# A Minibinder on the Strand Edge of a MADS-Box Protein

The starting design, a 76-residue minibinder, sat against a MADS-box domain-containing protein from flowering plants, pairing its first strand with a target strand and laying its first helix across a target helix.

Target sequence: MGRGRVELKRIENKINRQVTFAKRRNGLLKKAYELSVLCDAEVALIIFSNRGKLYEFCSSSSMLKTLDRYQKCSYGAVEVSKPAKELESSYREYLKLKARYEELQRTQRCLVLQPYHSFGLPY

Starting binder: DRLAAALLAVAEEMPALPEASPDDEIMILLILVFKTSDGKESAVALIVRFSDDNGRRRARVFYFDDDSGKWERILQ

Co-folded model of the target and the binder:
């Protein structure tokens, strides 16, 4: 029957795509670093997906400071346009993903028992 | 211009990225911030968003230069 074979092929293709993606991601990171050196610039590279994968690189010590400098440079420079809306939407998605990632890290440090003292506990 | 060309070359290598799954959307945001010779801060941003287009994975690339204050689509 072909159904089982189709699912196995999808799984194999997914694995192959993940390996190639990692190679391309590392190549992009190297290019971004080279650009940072060539242009004497701070670089922020963010790669994320709607499935919660997040990869980030910053040539400076603080990604948030670099992003803040970018926002100050771009603030008020643009009429509302489709590309500007796409940037804003993608930045919001990144912030949501980063906040979730930080929450998971904090939860792992407090993985003792379920939260019996949640903030905002209803009464 | 050289910075823009280098960013475009990086974006053009991205169309060969395979999907992790058919439902995945992958976003790449590359931002550079630098000072011009007069001490003014300037920034360039590149956004690459991958999507399906008639069975082909296509990358949409947008370039932002704060001097112009505009986003340009460089690649479809």
């Amino acid at each position: 029957m072909g159904r089982g074979r189709v699912e196995l092929k999808r799984i194999e293709n997914k694995i192959n795509r993940q390996v190639t993606f990692a190679k391309r991601r590392n190549g992009l990171l190297k290019k971004a670093y080279e650009l940072s050196v060539l242009c004497d610039a701070e670089v922020a590279l963010i790669i994320f997906s709607n499935r919660g994968k997040l990869y980030e690189f910053c040539s400076s010590s603080s990604m948030l400071k670099t992003l803040d400098r970018y926002q100050k440079c771009s603030y008020g420079a643009v009429e509302v346009s489709k590309p500007a809306k796409e940037l804003e939407s993608s930045y919001r998605e990144y912030l949501k993903l980063k906040a979730r990632y930080e929450e998971l890290q904090r939860t792992q440090r407090c993985l003792v028992l379920q939260p019996y003292h949640s903030f905002g506990l209803p009464y | 211009d050289r910075l823009a060309a280098a960013l475009l070359a990086v974006a053009e290598e991205m169309p060969a990225l395979p999907e992790a799954s058919p439902d995945d959307e992958i976003m790449i945001l590359l931002i550079l911030v630098f000072k011009t010779s007069d001490g003014k801060e300037s920034a360039v941003a590149l956004i690459v968003r991958f999507s399906d287009d008639n069975g082909r994975r296509r990358a949409r690339v947008f370039y932002f230069d704060d001097d112009s204050g505009k986003w340009e689509r460089i690649l479809q």

Binder residues 27, 29, 31 and 33 formed backbone hydrogen bonds with the target's Phe48, Ile46, Ala44 and Glu42. The binder's helix covered the target's Phe21, Arg24, Leu28, Lys31 and Leu35, while its sheet faced the target's Tyr70 and Leu87.

All structures and outcomes here came from prediction, not from measurement. Each trial mutated the parent sequence, the best binder up to that point, and only variants that outranked it were carried forward.

## The helix end and its loop

Trial 1 made Asp23Leu, at a loop residue that only grazed the target's Asn50 and Arg51. The predicted outcome was a loss of binding. No reliable pose emerged, so the cause is uncertain, but a hydrophobic side chain may have been ill suited to these polar neighbours.

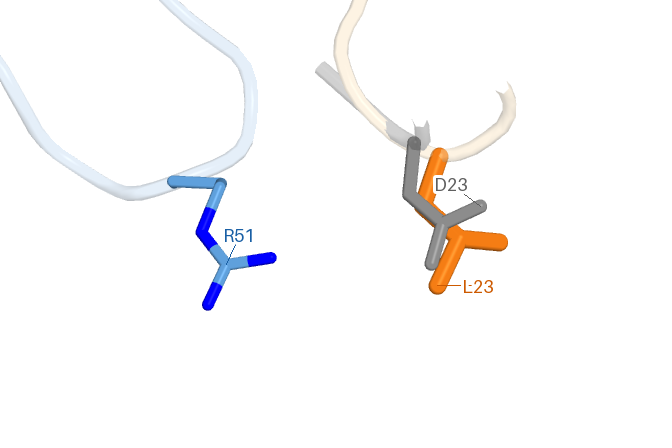
Asp23Leu laid onto the parent's pose near the target's Arg51, with the old side chain gray, the new one orange and target residues blue. Only one of the repeated predictions is pictured each time, with dashes for its possible hydrogen bonds; some don't hold up in repeat predictions, and the text doesn't count them.

Trial 2 made Pro18Val, late in the helix, where proline lightly brushed the target's Phe21. Once it was made, the modelled interaction was greatly strengthened, and the variant became the parent sequence. Val18 had no steady target contact, but the binder's Ala20 and Ser21 now lay against the target's Phe21, although Asp24 lost its salt bridge to the target's Arg51. Proline lacks a backbone NH, so replacing it probably let the helix end settle differently.

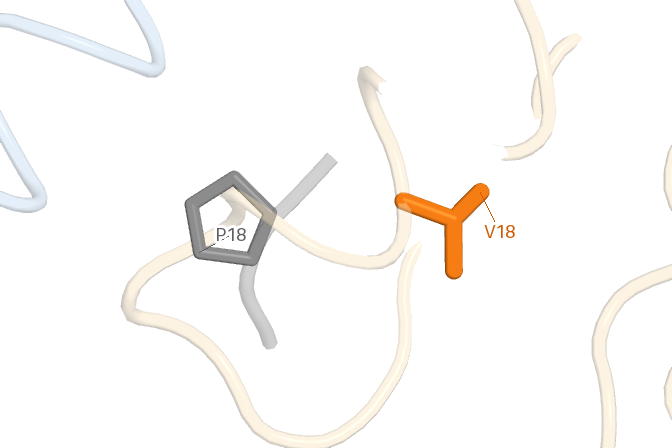
Pro18Val, with the old binder laid onto the new pose and no target residue close enough to draw.

## The sheet face and its margins

Trial 3 combined Ser21Ala + Leu30Ile + Phe34Tyr + Ala45Arg. In that order, the old residues touched the target's Arg17 and Phe21; Val43 and Leu45; Ala41; and Tyr70 and Leu87. Predicted binding strength seemed level with the parent's. Arg45 added a hydrogen bond to the target's Tyr70, while contacts with its Arg17 and Val43 disappeared, so small gains and losses may have cancelled.

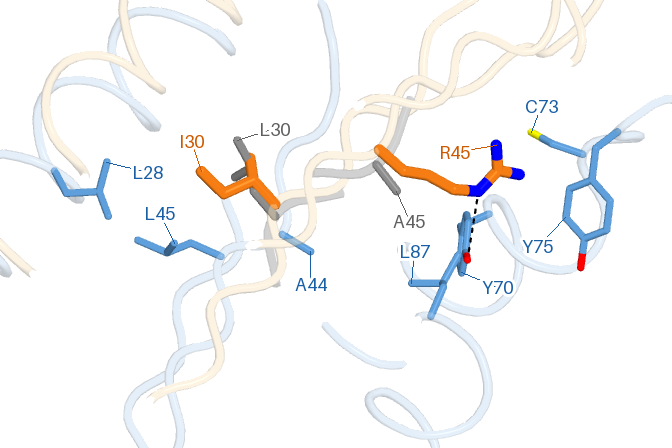
Ala45Arg and Leu30Ile among target residues including Leu45, Tyr70 and Leu87.

Trial 4 made Ile28Leu + Phe34Leu + Phe62Lys + Tyr63Phe. The first three positions rested on the target's Ile47, Ala41 and Pro83, respectively, and the fourth had no steady partner. Owing to these mutations, the modelled complex weakened. Both leucines kept their partners, and Lys62 traded the target's Pro83 for a salt bridge with its Glu86. That ion pair may not have repaid the lost aromatic packing, though no single mutation could be blamed.

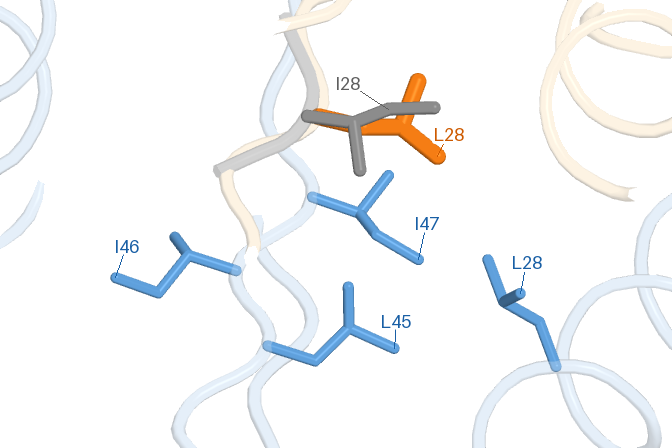
Ile28Leu beside the target's Leu28, Leu45, Ile46 and Ile47.

Trial 5 made Ala20Gln at the helix end, which touched the target's Thr20 and Phe21. According to the structural model, it left binding essentially unaffected. Glutamine kept both contacts, suggesting room for a longer side chain but little to gain from it.

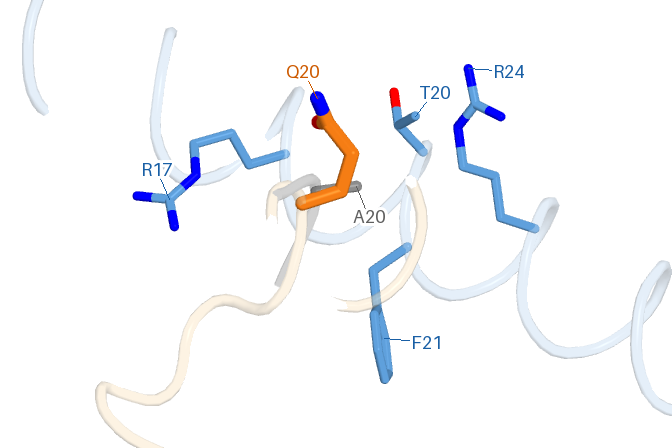
Ala20Gln near the target's Arg17, Thr20, Phe21 and Arg24.

Trial 6 made Met27Asp in the pairing strand, where methionine met the target's Phe48 through both backbone and side chain. Given this mutation, the model expected unaltered binding. Asp27 kept the backbone bond and touched the target's Leu87 instead of packing against Phe48. The backbone apparently mattered more here than the side chain.

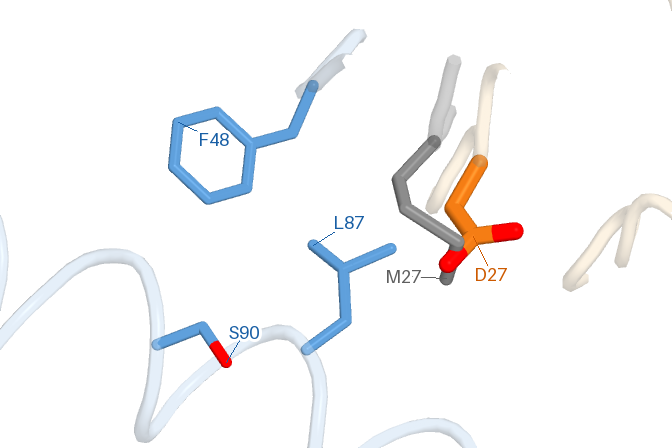
Met27Asp with the target's Phe48, Leu87 and Ser90.

Trial 7 combined Glu13Arg + Ser21Leu + Met27Glu + Ala43Val. The old residues contacted, in turn, the target's Lys31; Arg17 and Phe21; Phe48; and Tyr70 and Cys73. The predicted outcome was a large loss of binding. With no dependable pose, explanations remain tentative: Arg13 might have been repelled by the target's Lys31, or Val43 might have crowded its Tyr70.

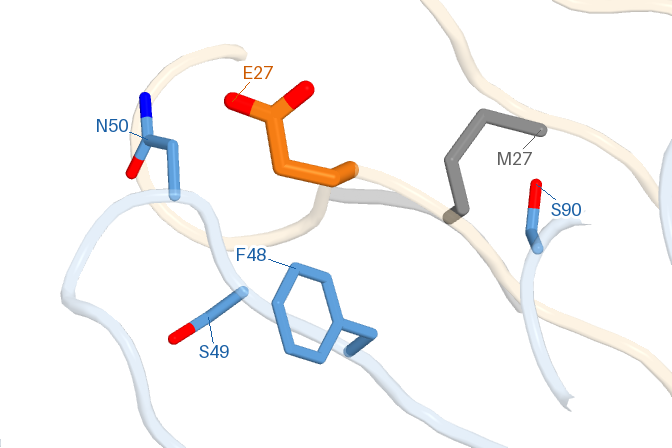
Met27Glu near the target's Phe48, Ser49, Asn50 and Ser90.

## The loop and the pairing strand

Trial 8 made Pro22Lys, at a loop residue lying against the target's Gln18 and Phe21. With lysine in place, the predicted interaction was preserved. Lys22 touched the target's Arg17, and the binder's Asp24 regained its salt bridge to the target's Arg51, while Asp23 let go of the target's Ser49. The loop seemed to exchange contacts of similar worth.

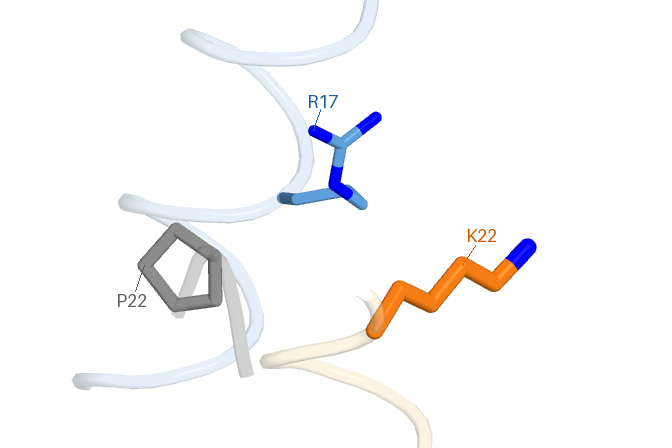
Pro22Lys near the target's Arg17, with the old binder laid onto the new pose.

Trial 9 made Met27Glu + Leu29Ile + Val33Asn + Phe64Tyr. The old side chains lay, in turn, against the target's Phe48; Ile46 and Leu87; Arg69 and Tyr70; and Glu79 and Ala84. Computed binding seemed stronger than the parent's, and all four mutations were carried forward. The strand pairing survived, Glu27 and Ile29 touched the target's Phe48, and Tyr64 only skimmed its Tyr70. Asn33 added hydrogen bonds to the target's Glu42 and the backbone of its Thr66. These may have secured the strand's end, but the trial could not apportion credit.

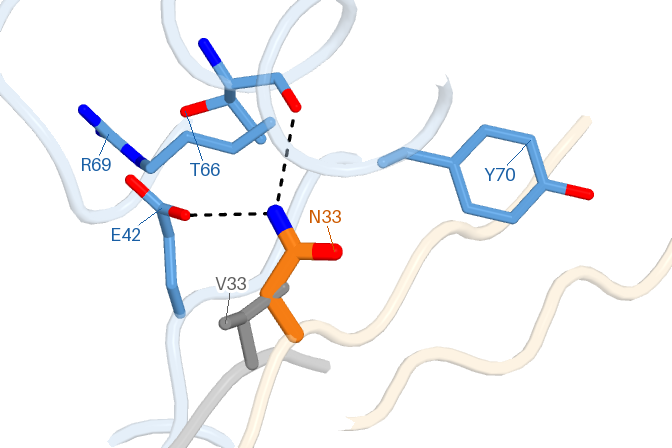
Val33Asn among the target's Glu42, Thr66, Arg69 and Tyr70.

Trial 10 made Asp23Ser, where aspartate now hydrogen-bonded to the target's Ser49 and touched its Arg51. The modelled complex held together much as before. Ser23 retained only the contact with the target's Arg51. Considered alongside the earlier leucine, this suggested that a small polar residue sufficed, with or without a charge.

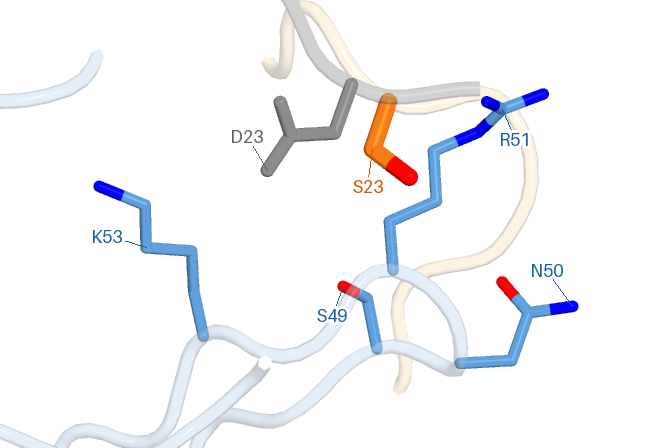
Asp23Ser near the target's Ser49, Asn50, Arg51 and Lys53.

Trial 11 made Ser21Leu alone. Serine had touched the target's Phe21 and formed a backbone hydrogen bond with its Arg17. According to the structural model, the mutation increased binding, and it entered the parent sequence. Leu21 reached the target's Arg17, Gln18, Phe21 and Lys53, and the binder's Asp24 formed a salt bridge with that lysine. Leucine probably covered nonpolar surface beyond the reach of serine or alanine. The loss in trial 7 thus more likely came from Arg13, Val43 or that particular combination.

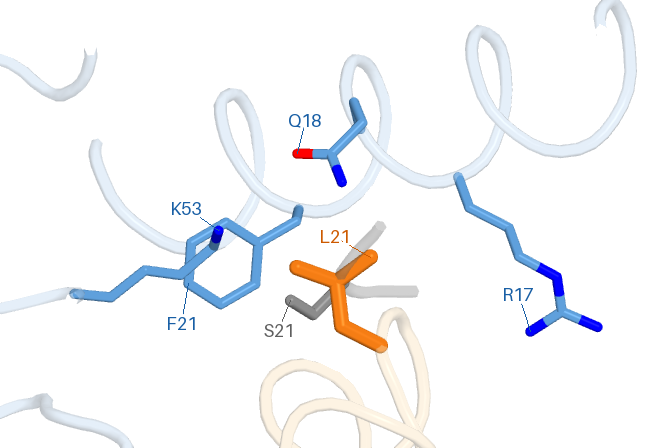
Ser21Leu with the target's Arg17, Gln18, Phe21 and Lys53.

Trial 12 combined Asp24Gln + Glu27Arg + Ile29Thr + Ile47Lys. Asp24 had paired with the target's Lys53, Glu27 had hydrogen-bonded to its Ser90, Ile29 had touched its Phe48, Leu87 and Ser90, and Ile47 had grazed its Glu86 and Leu87. Given these mutations, the model expected little change in binding. Both polar links vanished, but the strand pairing held and Thr29 still touched the target's Leu87. A new salt bridge from the binder's Asp23 to the target's Arg51 may have compensated.

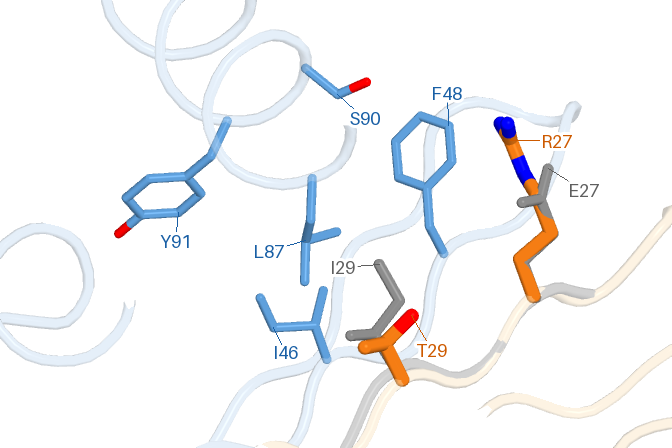
Ile29Thr and Glu27Arg near the target's Ile46, Phe48, Leu87, Ser90 and Tyr91.

## The second strand and the surface around the target's Phe21

Trial 13 made Lys40Arg, at a second-strand position without a steady target contact. The predicted outcome was no real change in binding. Arginine found no partner either, as might be expected of a charge-conserving swap outside the interface.

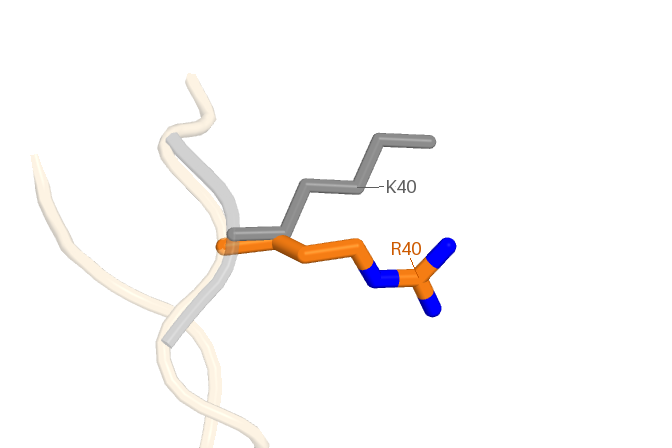
Lys40Arg, with no target residue close enough to draw.

Trial 14 made Ile26Asp, just before the pairing strand, where isoleucine lay against the target's Phe21. Once it was made, the modelled interaction was severely undermined. Asp26 merely brushed the target's Phe48 and Ser49, and the binder's Leu17 and Leu21 also lost packing contacts. A short, charged side chain probably disrupted the hydrophobic cluster around the target's Phe21.

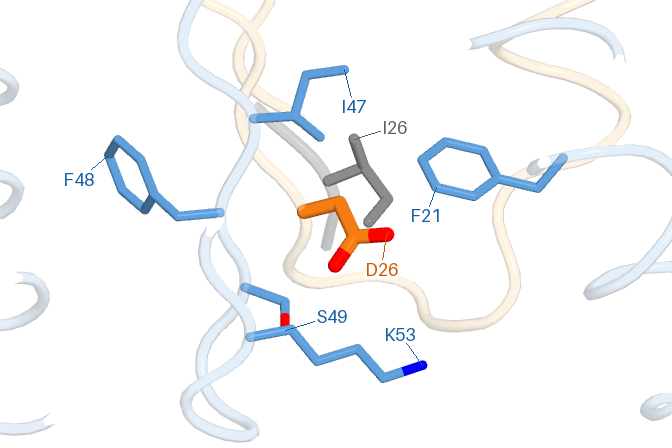
Ile26Asp among the target's Phe21, Ile47, Phe48, Ser49 and Lys53.

Trial 15 made Ala9Glu + Val10Gln + Glu25His + Ile26Leu. Ala9 had grazed the target's Lys31, Val10 had touched its Lys31 and Leu35, Glu25 had hydrogen-bonded to its Asn50, and Ile26 had rested on its Phe21. Predicted binding strength seemed far lower than the parent's. The pose shifted. His25 bonded to the target's Asn50 and Glu86, but Gln10 lost the target's Leu35, and Leu26 left the target's Phe21 for its Ile47 and Ser49. Lost nonpolar packing plausibly outweighed the polar gains, although the individual effects were not separated.

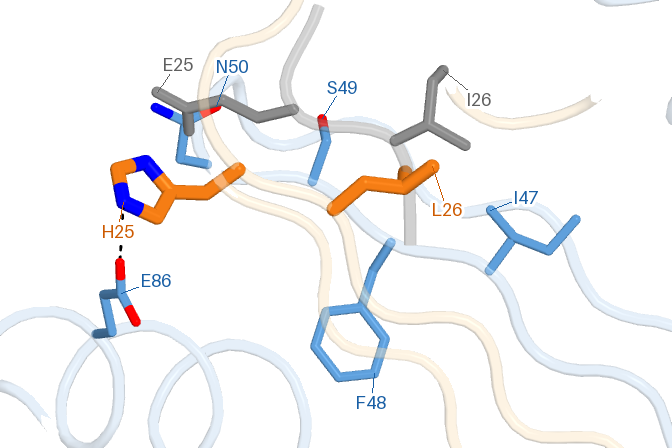
Glu25His and Ile26Leu near the target's Ile47, Phe48, Ser49, Asn50 and Glu86, with the old binder laid onto the new pose.

Trial 16 made Val44Ala, at a second-strand residue in only marginal contact with the target's Tyr70. Owing to this mutation, the predicted complex weakened. Alanine's contact was equally marginal, so local contacts did not explain the result. Valine favors strand structure and may have supported the binder's own fold.

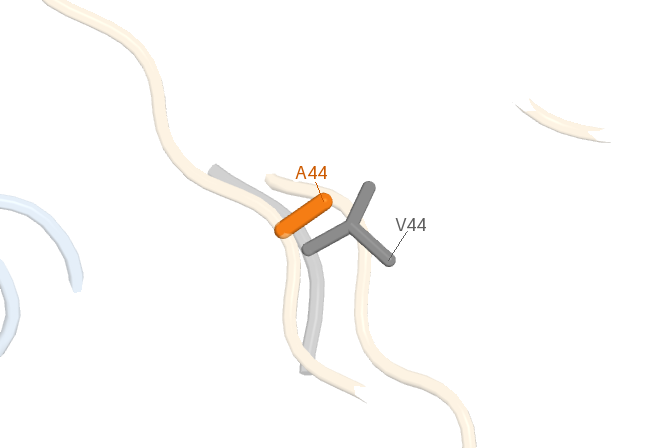
Val44Ala, with no target residue near enough to be shown.

## The helix face and the middle of the pairing strand

Trial 17 combined Leu7Phe + Leu17Arg + Glu27Val + Arg49Lys. Leu7 had skimmed the target's Leu35, and Leu17 had nestled among its Phe21, Arg24, Arg25 and Ile47. Glu27 had contacted the target's Phe48 and Ser90, and Arg49 had formed a salt bridge with its Glu86. According to the structural model, the set sharply decreased binding. The pose moved, Lys49 lost the salt bridge, and the binder's new Arg17 sat close to the target's Arg24. Charge repulsion in place of snug packing was a likely contributor, though it was not tested alone.

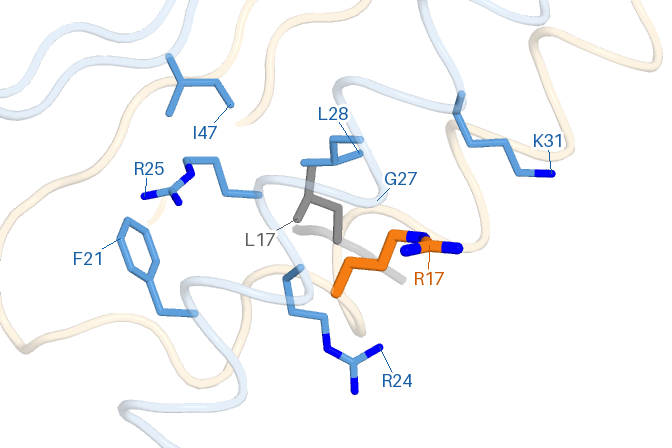
Leu17Arg among target residues including Phe21, Arg24, Arg25, Leu28 and Ile47.

Trial 18 made Ile29Leu, restoring the starting residue where isoleucine touched the target's Phe48, Leu87 and Ser90. Given this mutation, the model expected greatly diminished binding. Leu29 kept its backbone bond, but its side chain met the target's Ile46 and Tyr70 instead. Isoleucine and the tolerated threonine both branch at the beta carbon, a shape that may have suited this strand position in the current parent.

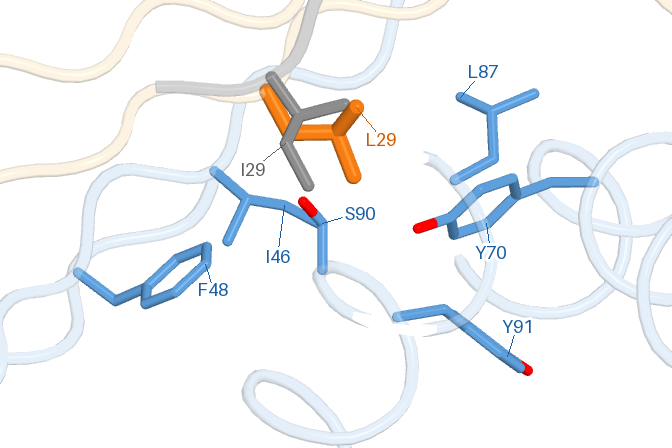
Ile29Leu with the target's Ile46, Phe48, Tyr70, Leu87, Ser90 and Tyr91.

## What the target asks of a binder

The best design came from trial 11 and carried Pro18Val + Ser21Leu + Met27Glu + Leu29Ile + Val33Asn + Phe64Tyr. Its interface was modelled with confidence, and its predicted binding was far better than the starting design's.

Final binder: DRLAAALLAVAEEMPALVEALPDDEIEIILILNFKTSDGKESAVALIVRFSDDNGRRRARVFYYDDDSGKWERILQ

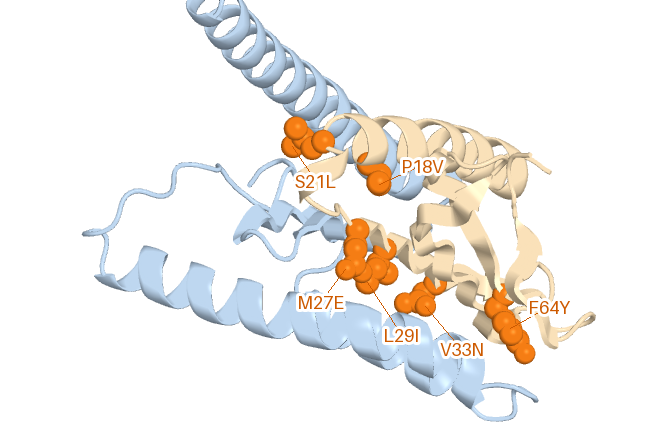
The final complex, with the target pale blue, the binder pale orange and side chains that differ from the start as orange spheres.

The predictions favored a binder strand paired with the target's Glu42 to Phe48 through positions 27, 29, 31 and 33. Position 27 accepted varied side chains, whereas 29 preferred a beta-branched one. Asparagine at 33 offered extra hydrogen bonds, though it was tested only in combination.

They also favored hydrophobic cover for the target's Phe21, supplied by the binder's Leu17, Leu21 and Ile26, with valine rather than proline nearby at 18. The binder's Val10 covered the target's Lys31 and Leu35, its Val44 seemed to support the sheet, and a small polar residue suited position 23.

The single mutations to avoid were aspartate at 26, leucine at 23 or 29, and alanine at 44. Less certainly, the predictions argued against positive charges at 13 and 17, facing the target's basic helix, and against trading nonpolar packing for extra polar contacts.